The target is the CI repressor from Acetobacteraceae.

Target sequence: MTPRELISRVGGPTVLARALRLRHSTPILWKEIPPKHCPTIEAAFGIPREQLRPDLYRQTLPARSKRKEPANA

Starting nanobody, numbered sequentially along the chain: QVQLVESGGGLVQAGGSLRLSCAASGFTVSLNNMGWYRQAPGKQRELVAAIFSDGLLLYADFVKGRFTISRGNAKNTVYLQMNSLSVEDTAVYYCATPMRQGPGSPIRQYWGQGTQVTVSS

Co-folded model of the target and the binder:
Amino acid sequence: MTPRELISRVGGPTVLARALRLRHSTPILWKEIPPKHCPTIEAAFGIPREQLRPDLYRQTLPARSKRKEPANA
Amino acid sequence: QVQLVESGGGLVQAGGSLRLSCAASGFTVSLNNMGWYRQAPGKQRELVAAIFSDGLLLYADFVKGRFTISRGNAKNTVYLQMNSLSVEDTAVYYCATPMRQGPGSPIRQYWGQGTQVTVSS
């Protein structure tokens, strides 16, 4: 997801900046969504970090069960 | 289980007012970030207003001071007071909250069914 797509989805750059406790101009300047903000954006708007930065967060198996060894869970 | 039920929509003349309610169950409204979203036909769903657990209020730019989000913690309910409505406000309005499905799970939005707001000119 690009910063522009995120800004559009959340109702404006000032809205996003306030949700993150940043200056209103900061998200406009982003080339890409900063990884440090992904957890806060998830908590604010319900957008998973895997959607925000798919290049940094490897997708595990989808909501279908991912098989894991129970002994080391 | 998490449930959100919107109510208060309807038909209103331009310049009129409506108050939307979002009754929540399965979680505590005051401990979560709550949002109102809207979707007009053929358009993407967009944020209208949000109230965070710490009391931070967010309003989309198009609101222009016309709407007020609030919560009634005793009723576990979130409200949207909409004043000075115009035809452009015609949409289905949804209440939503981001929550984890379980430990280690990603956060997702939980949505209500929506309530229709129709503004006539």
């Amino acid at each position: 997801m690009t910063p522009r797509e995120l800004i559009s989805r959340v109702g404006g750059p000032t809205v996003l900046a306030r949700a993150l406790r940043l200056r209103h101009s900061t998200p406009i300047l982003w080339k890409e969504i900063p990884p440090k903000h992904c957890p806060t954006i998830e908590a604010a708007f319900g957008i998973p970090r895997e959607q925000l930065r798919p290049d940094l967060y490897r997708q595990t198996l989808p909501a279908r069960s991912k098989r894991k060894e129970p002994a080391n869970a | 289980q998490v449930q959100l039920v919107e109510s208060g929509g309807g038909l209103v003349q331009a310049g009129g007012s409506l108050r939307l309610s979002c009754a929540a169950s399965g979680f505590t409204v005051s401990l979560n970030n709550m949002g109102w979203y809207r979707q007009a036909p053929g358009k993407q769903r967009e944020l209208v207003a949000a109230i965070f657990s710490d009391g931070l209020l967010l309003y989309a730019d198009f609101v222009k001071g016309r709407f007020t989000i609030s919560r009634g913690n005793a009723k576990n309910t979130v409200y949207l007071q909409m004043n000075s409505l115009s035809v452009e406000d015609t949409a289905v309005y949804y209440c939503a909250t981001p929550m984890r499905q379980g430990p280690g799970s990603p956060i997702r939005q939980y949505w209500g069914q929506g309530t229709q707001v129709t503004v006539s000119s």

All structures and outcomes here are computed predictions, and none has been checked by experiment.

What happens if the nanobody's Asn33, a CDR1 residue that hydrogen-bonds to the backbone of target Ala43, is mutated to Phe?

Prediction: The variant is far less likely to bind, by the model, so the starting design remains the current lead. No reliable binding arrangement emerges. A phenyl ring cannot replace the amide's hydrogen bond and may also be too bulky here.

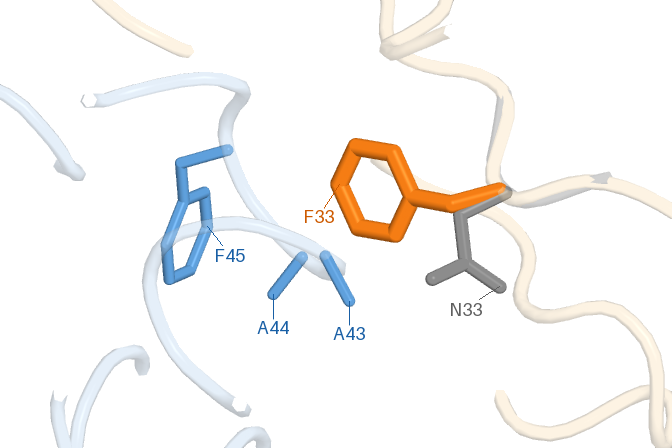
Asn33 to Phe, overlaid on the earlier pose near target Ala43, Ala44 and Phe45, with the old side chain gray, the new one orange and the target blue. The close-ups each come from a single predicted structure, whose polar contacts are dashed; the text counts only contacts that most of the models share.

What if Asn33 to Phe comes with Leu57 to Val, at a CDR2 position whose backbone hydrogen-bonds to target Arg18?

Prediction: The pair is expected to hurt badly, and the complex is again uncertain. Phe33 alone does similar damage, so this trial says little about Val57.

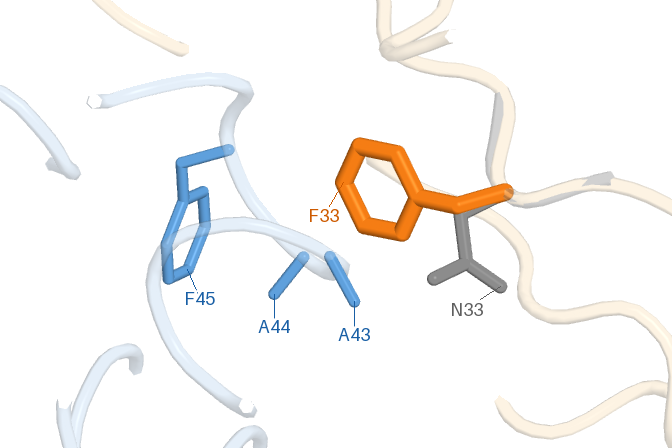
Asn33 to Phe from the double mutant, overlaid on the earlier pose beside target Ala43, Ala44 and Phe45.

In CDR3, Ile107 rests against target Glu42 and Ala43, while Gln109 contacts target Phe45 and Gly46 and hydrogen-bonds to the Phe45 backbone. How do Ile107 to Leu and Gln109 to Met fare together?

Prediction: By the model, binding becomes less likely, with no dependable placement on the target. Losing the amide's hydrogen bond is a plausible cause, though the two mutations cannot be separated.

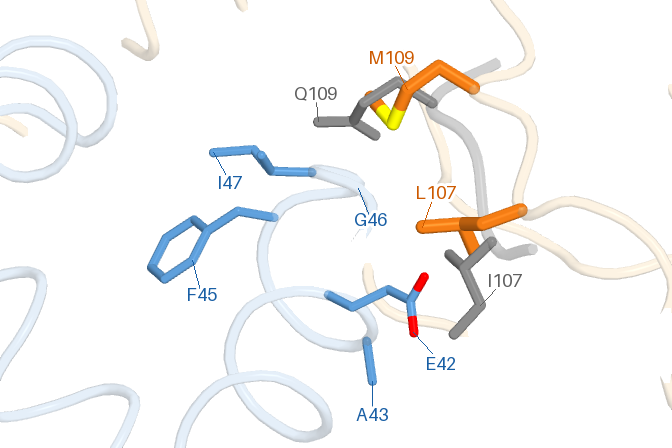
Ile107 to Leu and Gln109 to Met, with target Glu42, Ala43, Phe45, Gly46 and Ile47.

The nanobody's Arg108 only grazes target Gly46. What does Arg108 to Tyr do?

Prediction: It is expected to hurt, and the binding geometry becomes unclear. So faint a contact does not explain the result.

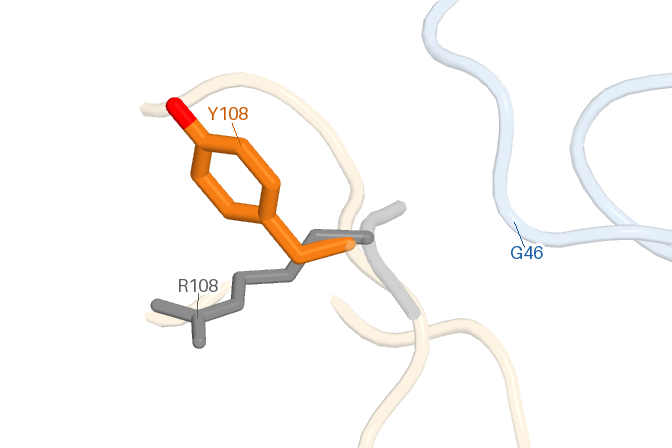
Arg108 to Tyr beside target Gly46.

What about Ile107 to Asp, where CDR3 lies against target Glu42 and Ala43?

Prediction: The model makes this variant much less likely to bind and cannot place it with confidence. Asp probably gives up nonpolar contact while bringing a negative charge close to that of target Glu42.

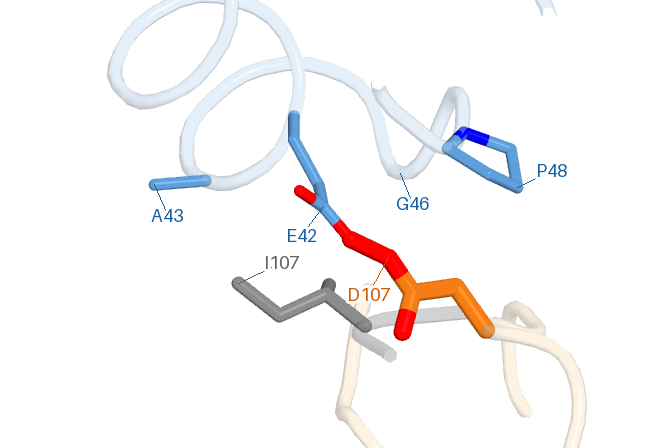
Ile107 to Asp, with target Glu42, Ala43, Gly46 and Pro48.

Leu56 in CDR2 leans on target Arg18. How does Leu56 to Asn turn out?

Prediction: This mutation is expected to hurt severely, leaving no well-defined complex. Arginine has a hydrocarbon stem beneath its charged tip, and leucine likely covers that stem better than a polar amide can.

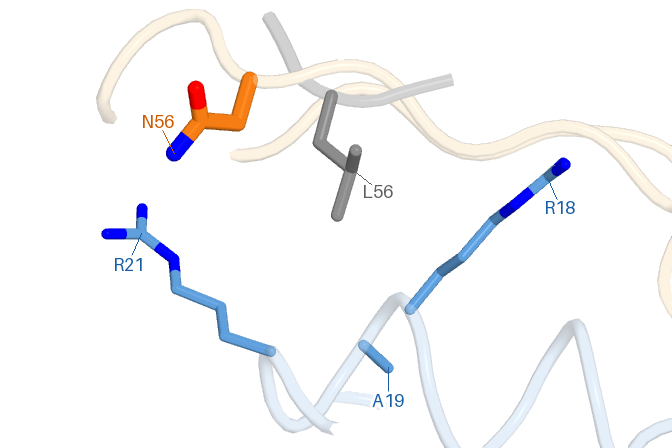
Leu56 to Asn, with target Arg18, Ala19 and Arg21.

Tyr59, also in CDR2, just brushes target Val15. What comes of Tyr59 to Ile?

Prediction: The variant is more likely to bind, by the model, and becomes the current lead. Ile59 touches Val15 just as lightly, so the contacts offer no explanation. One possibility is that the branched side chain steadies the strand carrying the nanobody's Leu57 and Leu58.

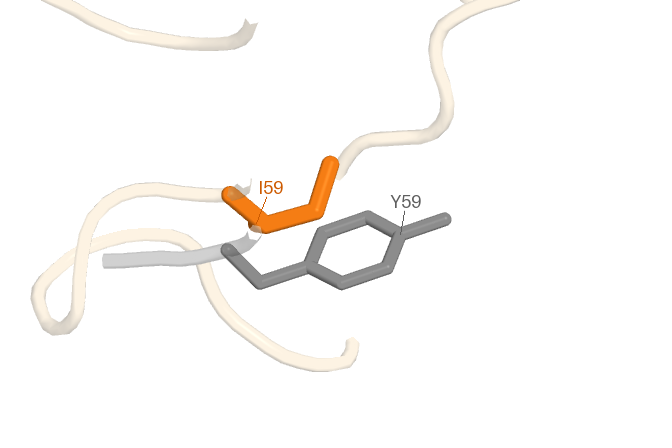
Tyr59 to Ile, with no target residue near enough to draw.

In CDR2, Phe52 sits against target Ala19 and Ala44, and Leu58 nestles among target Val15, Arg18, Ala19 and Phe45. What follows from Phe52 to Ile plus Leu58 to Asn?

Prediction: Together they are expected to hurt greatly, and no trustworthy arrangement appears. A polar Asn58 in a largely nonpolar patch is a reasonable suspect, but Ile52 may contribute.

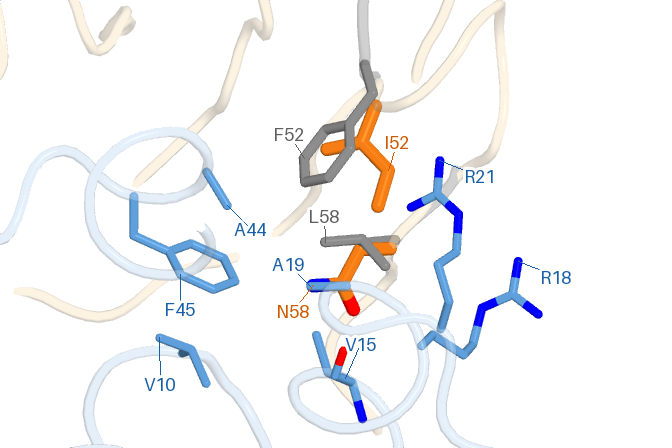
Phe52 to Ile and Leu58 to Asn, overlaid on the earlier pose near target residues including Val15, Arg18, Ala19, Ala44 and Phe45.

Asp54 in CDR2 forms a salt bridge with target Arg21. What is the effect of Asp54 to Gln?

Prediction: Binding is less likely, according to the model. Gln54 finds no lasting partner, and the nanobody's Leu58 loses its contact with target Ala19. The charge pair may therefore also help hold the loop in position.

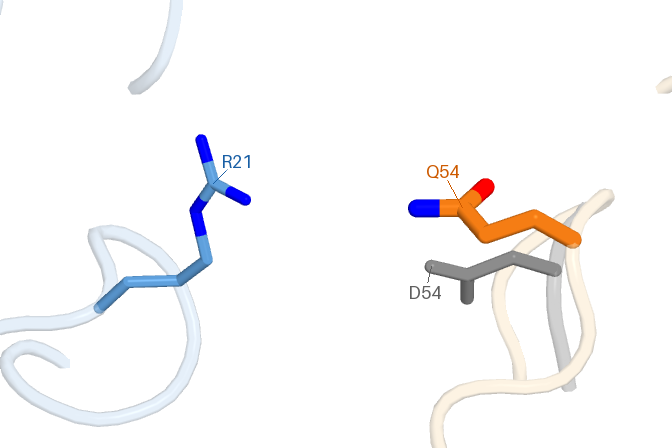
Asp54 to Gln beside target Arg21.

In the current lead, Leu56 touches target Arg18 and Arg21, and Phe52 still meets target Ala19 and Ala44. How about Phe52 to Tyr with Leu56 to Phe?

Prediction: The model rates this design far less likely to bind and leaves its position unresolved. Both side chains grow, which could crowd CDR2 against the target.

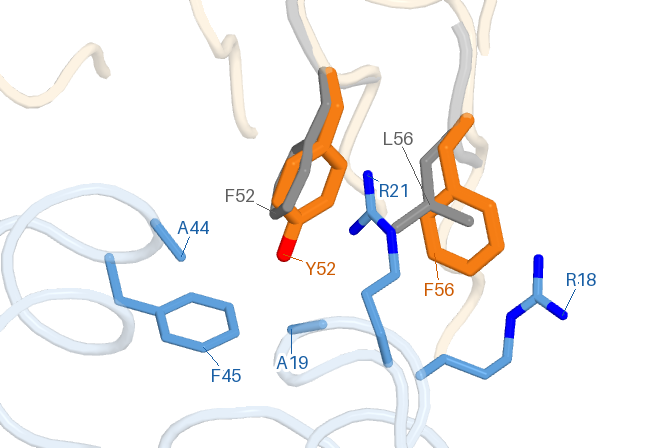
Phe52 to Tyr and Leu56 to Phe, overlaid on the earlier pose with target Arg18, Ala19, Arg21, Ala44 and Phe45.

What does Leu56 to Val do on its own, beside those same two target arginines?

Prediction: It is expected to hurt a great deal. Val56 keeps the contact with Arg18 but loses the one with Arg21. Taken with the Asn trial, this suggests the position needs reach as well as nonpolar character.

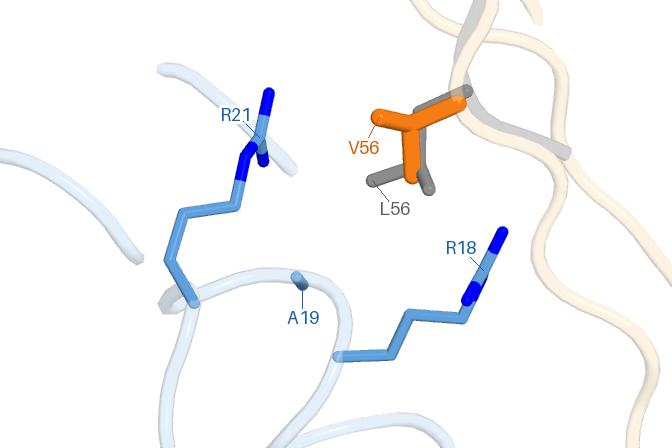
Leu56 to Val, with target Arg18, Ala19 and Arg21.

And Phe52 to Tyr alone, where the nanobody's ring meets target Ala19 and Ala44?

Prediction: By the model, the variant is much less likely to bind, and no convincing complex forms. The only addition is a hydroxyl, which may lack room or a hydrogen-bond partner near the two alanines. This mutation could by itself account for the earlier result with Phe56.

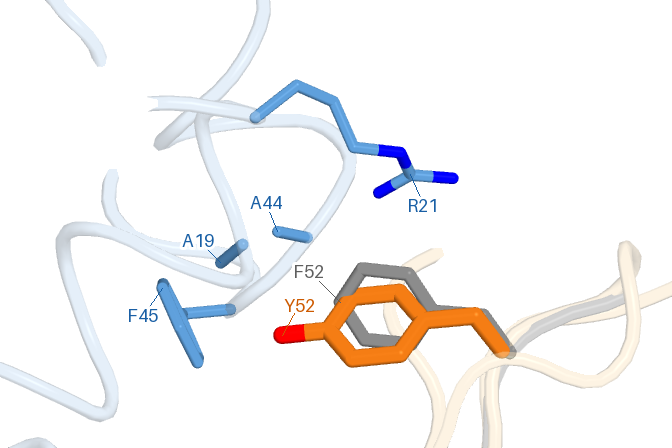
Phe52 to Tyr, overlaid on the earlier pose with target Ala19, Arg21, Ala44 and Phe45.

The nanobody's Leu58 contacts target Val15, Arg18, Ala19 and Phe45, and its Ile107 contacts target Glu42 and Ala43. What happens with Leu58 to Tyr and Ile107 to Phe?

Prediction: The combination is expected to hurt sharply, with the docking left in doubt. Either ring might be too large for a spot that suits an aliphatic side chain.

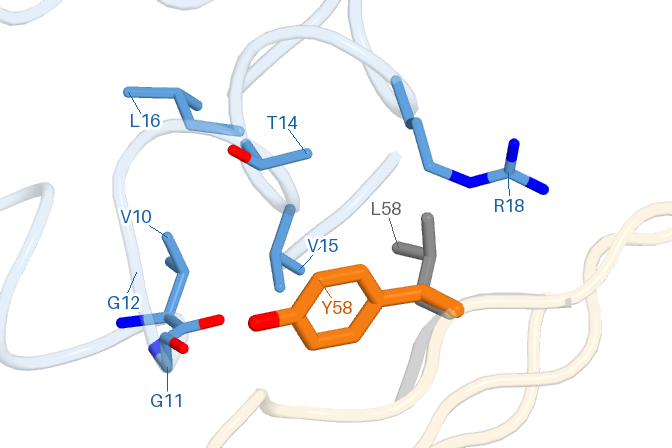
Leu58 to Tyr, overlaid on the earlier pose near target residues including Val10, Gly11, Val15 and Arg18.

Pro98 in CDR3 rests on target Ala43. How does Pro98 to Thr fare alongside Phe52 to Met, which replaces the ring facing target Ala19 and Ala44?

Prediction: Binding is far less likely, by the model, and the new contacts cannot be read reliably. Removing proline may loosen CDR3, and methionine adds flexibility of its own, but neither effect is isolated.

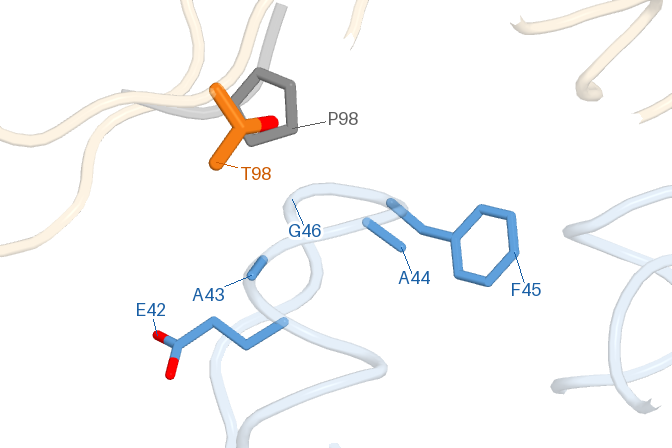
Pro98 to Thr, with target Glu42 through Gly46.

Pro106 in CDR3 has no consistent contact with the target. What if Pro106 to Arg is paired with Phe52 to Leu, again opposite target Ala19 and Ala44?

Prediction: The pair is expected to help, and both mutations join Ile59 in the current lead. Arg106 forms a salt bridge with target Glu50, despite lying near the like charge of target Arg49. Leu52 makes no persistent contact, while the nanobody's framework Tyr37 gains a hydrogen bond to the backbone of target Phe45. The new polar links may outweigh the lost ring contacts, though neither mutation can take the credit alone.

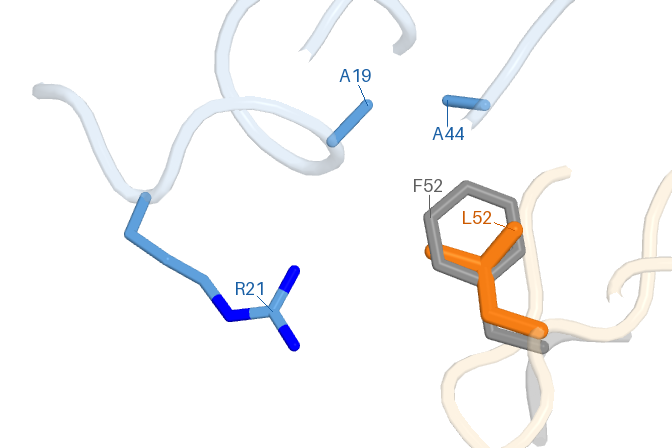
Phe52 to Leu, with target Ala19, Arg21 and Ala44.

The nanobody's Leu58 still sits among target Val15, Arg18, Ala19 and Phe45, whereas its Arg108 now has no regular partner. What do Leu58 to Ile and Arg108 to Gly bring?

Prediction: The model finds the variant much less likely to bind and settles on no clear orientation. Moving the branch point at 58 may spoil a close fit, or glycine may make CDR3 too mobile.

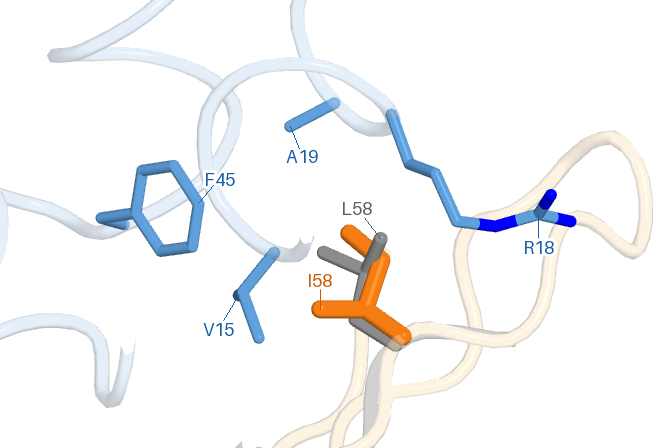
Leu58 to Ile, with target Val15, Arg18, Ala19 and Phe45.

In CDR3, Arg106 pairs with target Glu50 near target Arg49, and Gln109 hydrogen-bonds to the target's Phe45 backbone while touching its Gly46. How do Arg106 to Ile and Gln109 to Phe play out?

Prediction: They are expected to hurt heavily, and the modelled complex is unreliable. Neither new side chain can form a salt bridge or a conventional hydrogen bond, which likely matters at one or both sites.

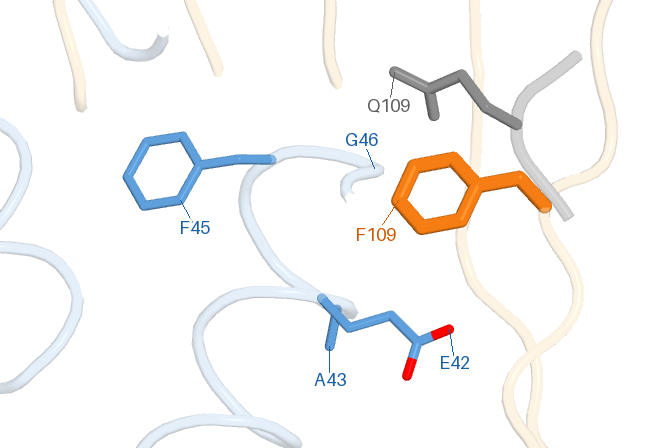
Gln109 to Phe, with target Glu42, Ala43, Phe45 and Gly46.

Gln101 in CDR3 makes no sustained target contact. What comes of Gln101 to Arg together with Gln109 to Asn, which shortens the amide side chain at target Phe45 and Gly46?

Prediction: This design is more likely to bind, by the model, and takes over as the current lead. Asn109 keeps both the backbone hydrogen bond and the Gly46 contact. Arg101 only skims target Lys68, and the nanobody's Arg106 now lies against target Glu50 as well as pairing with its charge. The shorter amide might let CDR3 sit closer, but the mutations are not tested apart.

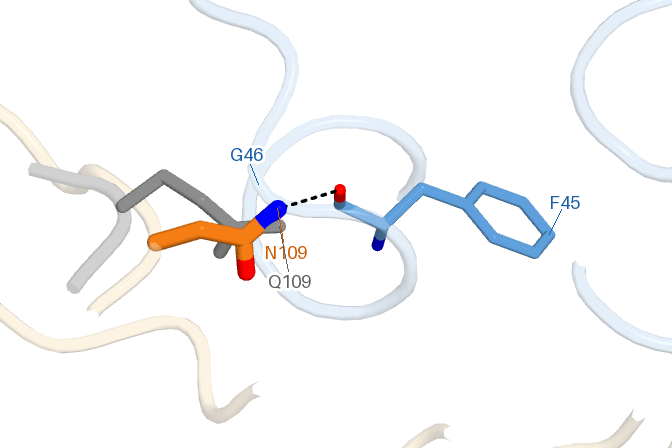
Gln109 to Asn, with target Phe45 and Gly46.

The best design overall carries Phe52 to Leu, Tyr59 to Ile, Gln101 to Arg, Pro106 to Arg and Gln109 to Asn. By the model, it is far more likely to bind than the starting nanobody, and its interface is predicted with confidence.

Final sequence: QVQLVESGGGLVQAGGSLRLSCAASGFTVSLNNMGWYRQAPGKQRELVAAILSDGLLLIADFVKGRFTISRGNAKNTVYLQMNSLSVEDTAVYYCATPMRRGPGSRIRNYWGQGTQVTVSS

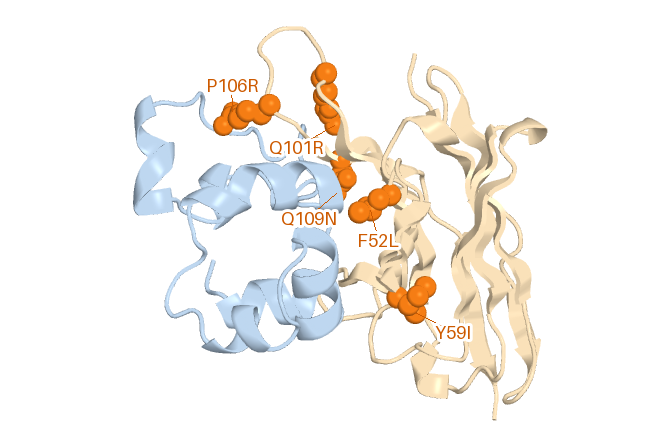
The whole final complex, with the target pale blue, the nanobody pale orange and the side chains that differ from the start as orange spheres.

So what does this target want from a binder? Around the target's Val15, Arg18, Ala19 and Phe45, the predictions favor well-fitted aliphatic side chains, namely the nanobody's Leu56 and Leu58. Shorter or polar replacements at 56 are expected to hurt, as is every variant that changes 58, although each of those carries a second mutation. Binder Pro98 and Ile107 supply further nonpolar contact at target Ala43.

The predictions also favor complementary charges, with binder Asp54 facing target Arg21 and binder Arg106 facing target Glu50, and hydrogen-bond donors for the target's exposed backbone: binder Asn33 for Ala43, and binder Tyr37 and an amide at 109 for Phe45. The nanobody's own backbone adds bonds from Leu47, Leu57 and Asp61 to target Arg9, Arg18 and Gly11, respectively. Positions with little contact matter too, since the model prefers Ile to Tyr at binder position 59 and Arg to Tyr at 108.

On the binder, the predictions argue against Phe at 33, Tyr at 52, a neutral Gln at 54 and an acid at 107 beside target Glu42. With less certainty, because the mutations come in pairs, they also discourage larger rings at 58 or 107 and nonpolar side chains at 109.